# Reshaping a minibinder for a Mycobacterium thioesterase

The target is a thioesterase from Mycobacterium.

Target sequence: MTSPAYDFSQYRPEAASPEFVEYVQSLRELQDATQSANPDAAVWTEAATQLRRLTTILTQNRAPATRAPAGRDAALPGFGNPLIPAFTIHTTSAKGVVLQGKFGRFYHGAHDVVLGGALPLLFDWHFALTIDAAGRPISRTAYLHVDYADYVLTDTPLQATARIDVIEGRKTFLSAELTRSNDTTTLAKATALMIALRTHQR

Starting binder sequence: GGNFYYRYLASTPEGVKLALERFKEIFALNLPYFKLDTPEQQKKFKKLLAAMKKAAKTKDRDDFLKVLDLWNDFVYDN

The two are predicted to dock like this:
Amino acid sequence: MTSPAYDFSQYRPEAASPEFVEYVQSLRELQDATQSANPDAAVWTEAATQLRRLTTILTQNRAPATRAPAGRDAALPGFGNPLIPAFTIHTTSAKGVVLQGKFGRFYHGAHDVVLGGALPLLFDWHFALTIDAAGRPISRTAYLHVDYADYVLTDTPLQATARIDVIEGRKTFLSAELTRSNDTTTLAKATALMIALRTHQR
Amino acid sequence: GGNFYYRYLASTPEGVKLALERFKEIFALNLPYFKLDTPEQQKKFKKLLAAMKKAAKTKDRDDFLKVLDLWNDFVYDN
Repeated sequence: MTSPAYDFSQYRPEAASPEFVEYVQSLRELQDATQSANPDAAVWTEAATQLRRLTTILTQNRAPATRAPAGRDAALPGFGNPLIPAFTIHTTSAKGVVLQGKFGRFYHGAHDVVLGGALPLLFDWHFALTIDAAGRPISRTAYLHVDYADYVLTDTPLQATARIDVIEGRKTFLSAELTRSNDTTTLAKATALMIALRTHQR
Repeated sequence: GGNFYYRYLASTPEGVKLALERFKEIFALNLPYFKLDTPEQQKKFKKLLAAMKKAAKTKDRDDFLKVLDLWNDFVYDN
């Protein structure tokens, strides 16, 4: 018997309601707009007031993490988790997962260049999907190494390709590349070691 | 993990058929790494095989979901 804190069997996929789909899309658009907006102070004051009111409404409707809709709909960009860059699954197999999507303005670092830290975020999520697609147990990332070969631009269609390289007991070694959708030139590469959780950690 | 994507596919009859085909690939990928040294491991493996044969024949959603549950039980302890 696993402890309640480690029981991941309750995390099930669930199609998001149309209302949640609209909400999370609007949130992503707001995040992007925030990165490009410089209105008068009164606009910021009103925006903050509206956001605090919205936050209160959502807080009054809390649900256990296992029942919240974010991250549970595999048809949505980032599975509906607004933390995750807006990538969707293009193809899956037991050996690999291909994603397509783009980084919105929210993830910019300098000018139109994606912040370097956003790439490990995407790769880590991508490797977790690849572990799942391979039927491997839920795993934790032991290390993640990212090679930054070229700048990644916001709002540019991208493709990420991840694969299992080696399985060694509880260890799974993975690699991935990020390219523009119309280009085979590598923008970034990643490798990772993921380790299957033991029963009591699940 | 936990077969999240395959549970997602199993929401439609067409998805169940696709998931069953992909599960053959999962089985083949992981088979060389199975440990079948103990009576408990062998018992779980036999239950898994039986469930897989049934689901392949019936292509029924509930039969496939049983395979996923037994897969998780087997793989996590292995």

All structures and effects on binding described here are computed, not measured.

## The binder's N-terminus and helical contacts

Q: What do N3D and R7K do to the starting binder? Its Asn3 makes a backbone hydrogen bond to target Asp132, and its Arg7, in helix 1, lies against target Pro13 and the like-charged Arg12.

A: Predicted affinity decreases sharply, so neither substitution is kept. Asp3 retains the bond and adds a salt bridge to target Arg202, while Lys7 stops packing against Arg12 but stays near its charge. These contacts do not explain so large a loss.

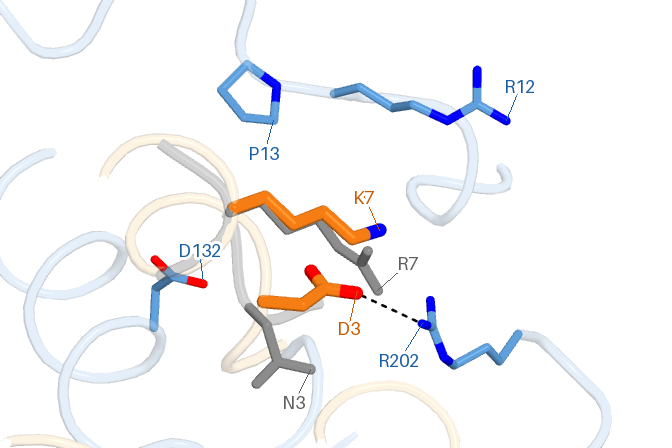
R7K and N3D beside target Arg12, Pro13, Asp132 and Arg202, with old side chains gray, new ones orange and target residues blue. Only one of the repeated predictions is pictured each time, with dashes for its possible hydrogen bonds; a bond that most other predictions lack is treated as absent in the text.

Q: Binder Tyr6 hydrogen-bonds to the backbone of target Ala133, and binder Arg22, in helix 2, to target Thr92. What follows from Y6F with R22Q?

A: The pair is predicted to destabilize the complex greatly and is dropped. The variant cannot be placed reliably on the target. Phenylalanine lacks tyrosine's hydroxyl and glutamine has less reach than arginine, so either may cost an anchoring bond.

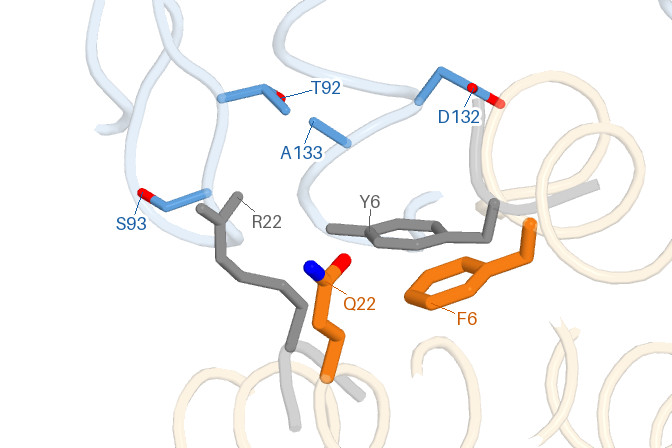
R22Q and Y6F near target Thr92, Ser93, Asp132 and Ala133.

Q: How about Y33H and V75I? Binder Tyr33, in helix 2, rests on target Ile167, and binder Val75, in helix 4, on target Pro137.

A: Predicted affinity increases, making this the best design so far. Both new residues keep the same partners. Isoleucine may cover the proline ring more fully, though its effect cannot be separated from the histidine's.

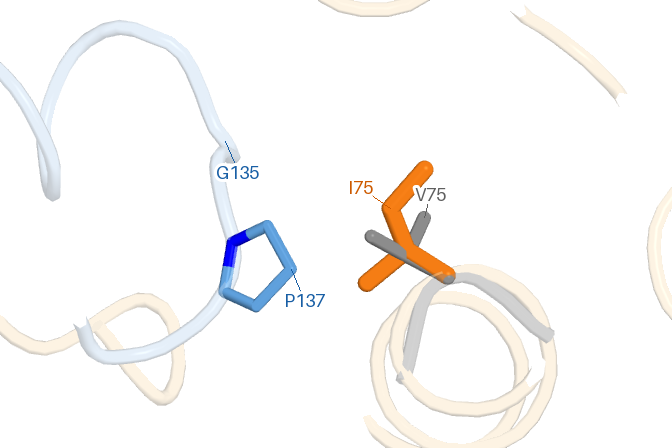
V75I beside target Gly135 and Pro137.

Q: In that binder, Gly1 bonds through its backbone to target Asp132, Glu25 grazes target Ser93 and Ala94, and Ile75 meets target Pro137. What do G1Y, E25D and I75Q bring?

A: They are predicted to destabilize the complex and are set aside. Tyr1 reaches target Tyr11 and Arg12, Asp25 stays peripheral, and Gln75 adds a hydrogen bond to the backbone of target Gly135. That bond may not repay the cost of putting a polar amide against proline.

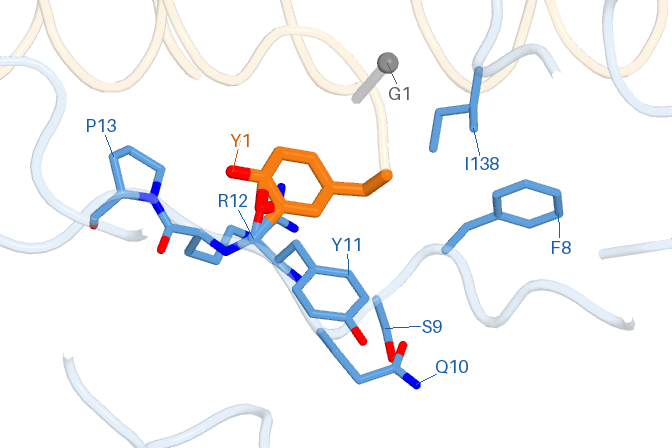
G1Y near target Tyr11, Arg12 and Pro13, with the old binder laid onto the new pose.

Q: What if I75Q comes with N3R and H33I instead? Binder Ile75, Asn3 and His33 contact target Pro137, Asp132 and Ile167, respectively.

A: There is a large decrease in predicted affinity, and the best design so far stands. Arg3 keeps the backbone bond and Gln75 again bonds to target Gly135, but Ile33 only brushes Ile167, and binder Tyr76 loses target Ile138. The lost packing may outweigh new backbone bonds at the binder's N-terminus.

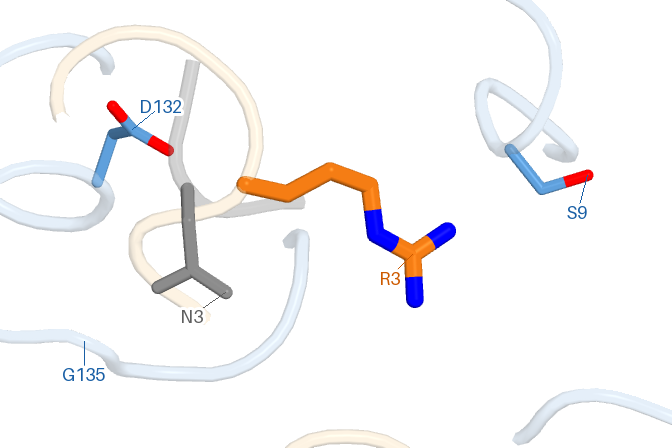
N3R with target Ser9, Asp132 and Gly135.

## The aromatic residues of helices 1 and 4 and their surroundings

Q: Binder Arg7 touches target Pro13, while binder Trp71 lies against target Gly135 and hydrogen-bonds to its backbone. How does a variant with R7W and W71N fare?

A: It is predicted to destabilize the complex severely and is discarded. No dependable binding arrangement emerges. Asparagine probably cannot match tryptophan's combination of a broad surface and a hydrogen-bond donor, though new bulk at position 7 could also be responsible.

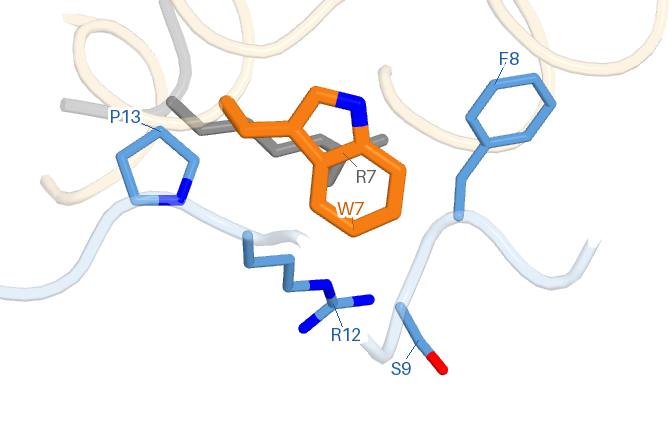
R7W beside target Phe8, Ser9, Arg12 and Pro13.

Q: What happens with F4V and I75W? Binder Phe4 nestles among target Tyr11, Arg12, Pro13, Arg72 and Phe79, and binder Ile75 covers target Pro137.

A: Predicted affinity decreases steeply, and both are rejected. Val4 packs against Tyr11 alone, suggesting that it is too small for the pocket. Trp75 keeps Pro137 and bonds to target Gly135, but binder Tyr76 loses its hold on target Ile138.

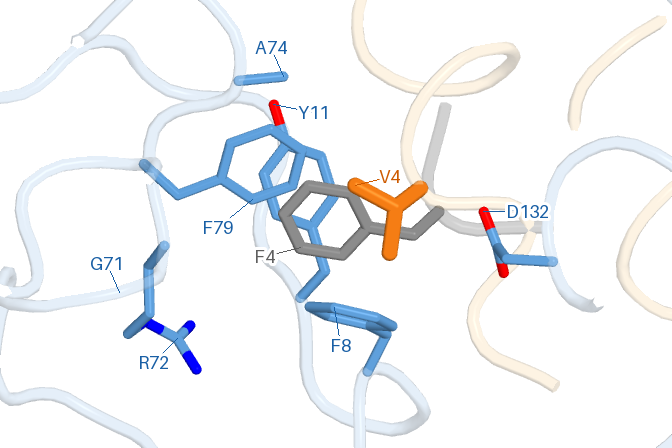
F4V among target Phe8, Tyr11, Arg72, Phe79 and Asp132.

Q: Binder Tyr8 spans target Pro13, Ala74 and Ala75, whereas binder Gln41, in helix 3, has no lasting target contact. What comes of Y8M and Q41N?

A: Predicted affinity decreases, so the earlier residues stay. Met8 misses Ala75, binder Tyr5 loses Ala74, and Asn41 still has no steady partner. The likelier cause is exchanging a flat ring for a flexible chain on this nonpolar patch.

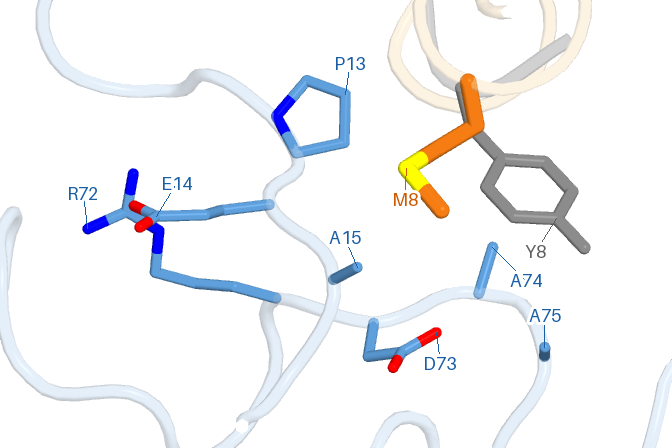
Y8M near target Pro13, Ala74 and Ala75.

Q: What about N72S together with I75V, which restores the starting valine? Binder Asn72 leans on target Phe8, and binder Ile75 on target Pro137.

A: The combination is predicted to destabilize the complex strongly and is not adopted. Val75 still meets Pro137, but Ser72 loses Phe8, and packing on target Ala75 and Ala134 thins elsewhere. Shortening both side chains may loosen the seating of helix 4.

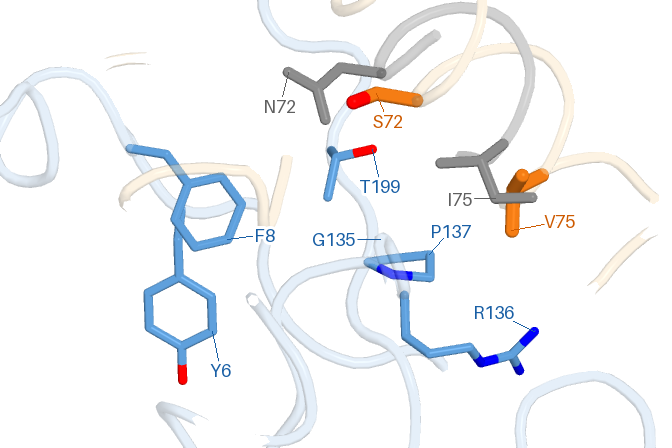
I75V and N72S with target Tyr6, Phe8, Gly135 and Pro137.

## The interface around target Asp132 and its rim

Q: Binder Gly1 makes a backbone bond to target Asp132, binder Glu25 skims target Ser93 and Ala94, and binder Asp69 just reaches target Arg12. What is the effect of G1E, E25R and D69L?

A: Predicted affinity decreases greatly, and none is retained. The modelled placement is too uncertain to assign contacts. Possible causes include repulsion between Glu1 and Asp132, and the loss of a negative charge near Arg12.

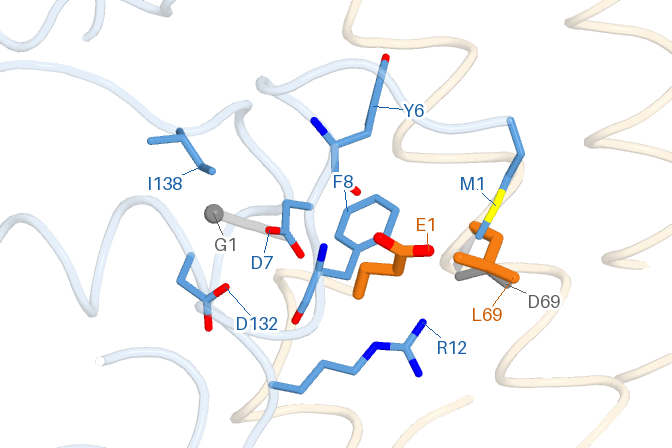
G1E and D69L near target Phe8, Arg12 and Asp132, with the variant laid onto the earlier design's pose.

Q: How do Y5F and Y6R play out? Binder Tyr5 contacts target Ala74, Ile89 and Thr92 and bonds through its backbone to target Asp132; binder Tyr6 bonds to target Ala133.

A: They are predicted to destabilize the complex and are left behind. The binder shifts, Phe5 has no stable contact, and Arg6 bonds to the backbone of target Pro13. As with Y6F, losing the tyrosine's bond to Ala133 may unseat helix 1.

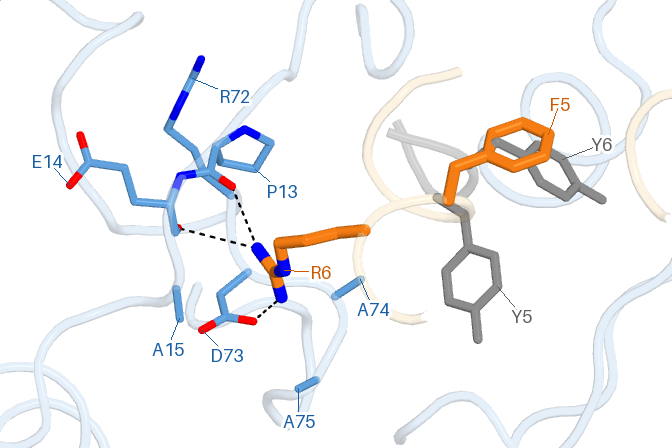
Y6R and Y5F near target Pro13, Ala74 and Ala75, with the old binder laid onto the new pose.

Q: And Y5I with I26A? Binder Tyr5 sits against target Ala74, Ile89 and Thr92, and binder Ile26, in helix 2, against target Ala134 and Gly135.

A: This variant is predicted to stabilize the complex and becomes the best design so far. Ile5 keeps the backbone bond to target Asp132 and packs against target Thr92 and Ala133, while Ala26 makes only glancing contact. Less bulk may let the helices settle better, though neither substitution is tested alone.

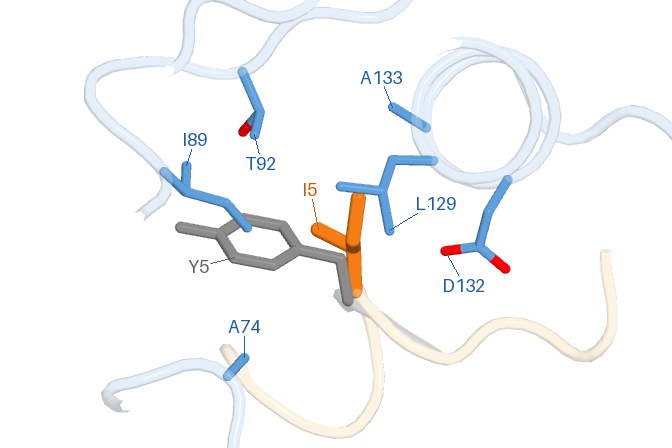
Y5I among target Ala74, Ile89, Thr92, Leu129, Asp132 and Ala133.

Q: Binder Phe4 still fills the pocket that includes target Arg12 and Arg72, and binder Ile75 still covers target Pro137. What do F4H and I75S change?

A: A large decrease in predicted affinity rules them out. His4 keeps target Tyr11, Pro13 and Phe79 but loses the arginines, and Ser75 scarcely reaches Pro137. Smaller, more polar side chains probably leave these surfaces poorly covered.

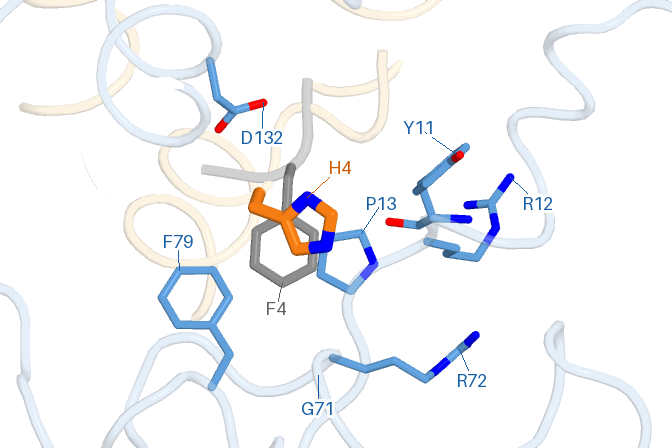
F4H among target Tyr11, Arg12, Pro13, Arg72 and Phe79.

Q: Binder Gly1 and Asn3 both make backbone bonds to target Asp132. What results from G1L and N3M?

A: Predicted affinity is essentially unchanged, and the pair is not carried forward. Leu1 loses its bond and lightly touches target Ser9 and Arg202. Met3 keeps its bond and adds packing against target Gly135, so gains and losses may cancel.

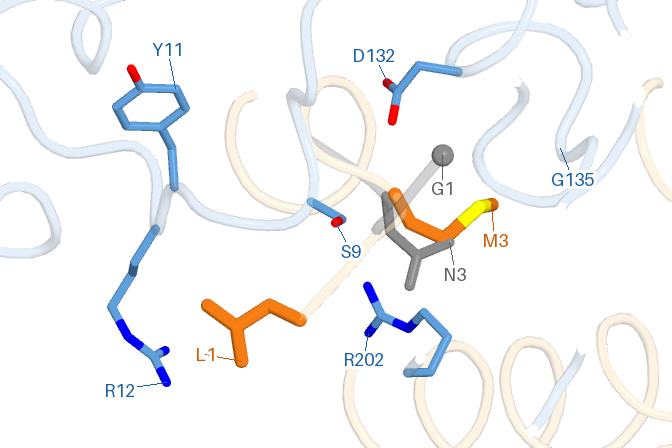
G1L and N3M near target Ser9, Asp132, Gly135 and Arg202, with the old binder laid onto the new pose.

Q: What do N3G, R22L and Y76E do together? Binder Asn3 bonds to target Asp132, and binder Arg22 bonds to target Thr92 and touches Ser93. Binder Tyr76 lies against target Tyr6, Phe8, Pro137 and Ile138, bonding to the backbone of Ile138.

A: Predicted affinity increases, and all three enter the best design so far. Gly3 keeps the backbone bond, Leu22 packs against Thr92 and Ser93, and Glu76 has no persistent contact. Binder Phe4 gains target Phe8, and binder Glu25 bonds to the backbone of target Ala94. These adjustments may offset the lost tyrosine contacts, but do not clearly explain the gain.

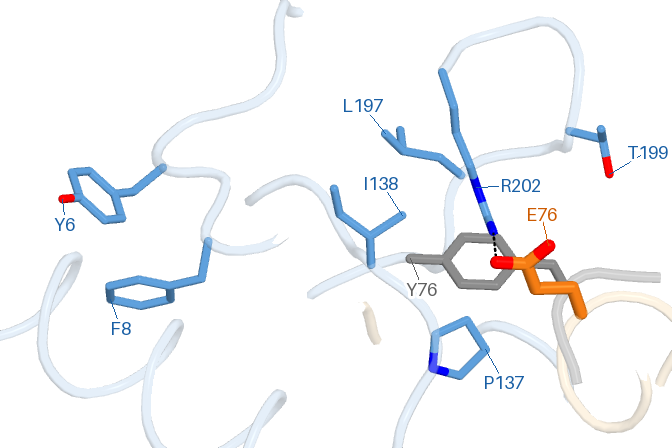
Y76E near target Tyr6, Phe8, Pro137, Ile138 and Arg202.

Q: Binder Gly1 now shares a backbone hydrogen bond with target Arg136, and binder Ala26 rests on target Ala134. Where do G1I and A26I lead?

A: They are predicted to destabilize the complex greatly and are not kept. Ile1 trades the bond for contact with target Ser9. Ile26 touches target Ala134 and Gly135, while binder Leu22 loses target Thr92 and Ser93, suggesting that the extra bulk props helix 2 away.

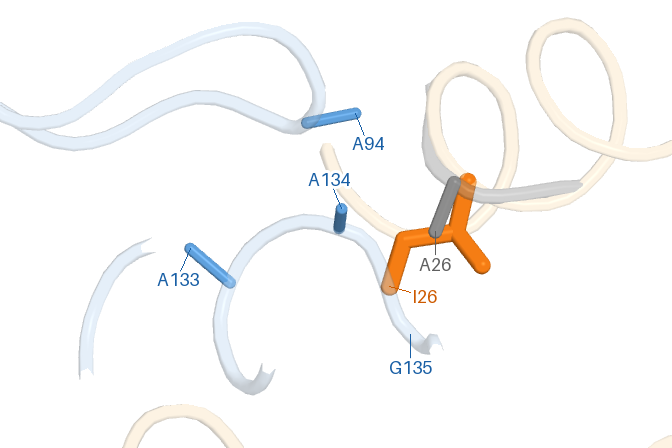
A26I beside target Ala94, Ala133, Ala134 and Gly135.

## The whole interface

The best design overall carries N3G, Y5I, R22L, I26A, Y33H, V75I and Y76E. Its predicted affinity is far higher than the starting binder's, and its interface is modelled with confidence.

Final binder sequence: GGGFIYRYLASTPEGVKLALELFKEAFALNLPHFKLDTPEQQKKFKKLLAAMKKAAKTKDRDDFLKVLDLWNDFIEDN

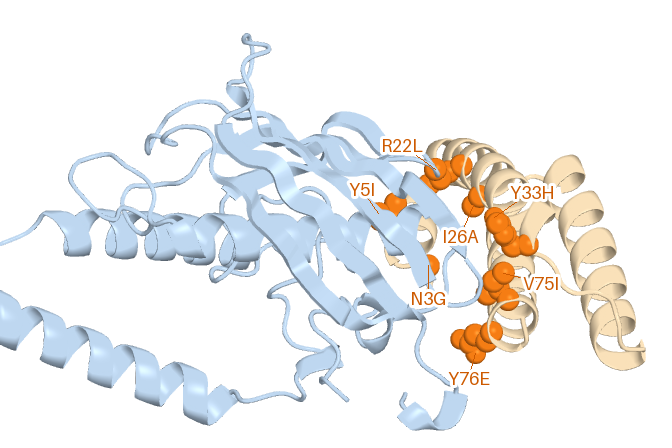
The final complex, with the target pale blue, the binder pale orange and side chains that differ from the start as orange spheres.

Because substitutions always come in groups, the preferences of individual positions are inferences. In helix 1, the predictions favor a large nonpolar ring at Phe4 for the pocket around target Pro13 and Phe79, tyrosine at 6 for bonding to target Ala133, and tyrosine at 8 over target Ala74 and Ala75. Isoleucine suits position 5, and the backbone of binder residues 3 to 5 holds target Asp132.

In helix 2, they favor leucine at 22 and a small residue at 26. Binder Leu29 and His33 cover target Ile167, while binder Asn30, never varied, bonds to target Ala134 and Arg136. In helix 4, they favor tryptophan at 71 against target Gly135 and isoleucine at 75 against target Pro137, while position 76 need not be aromatic.

The predictions argue against shrinking binder Phe4 or Trp71, replacing binder Tyr6, putting a charge at 3, or making 75 polar or very bulky. No variant that replaces binder Gly1 improves predicted affinity, and an added salt bridge or hydrogen bond is no guarantee of a gain when packing is lost elsewhere.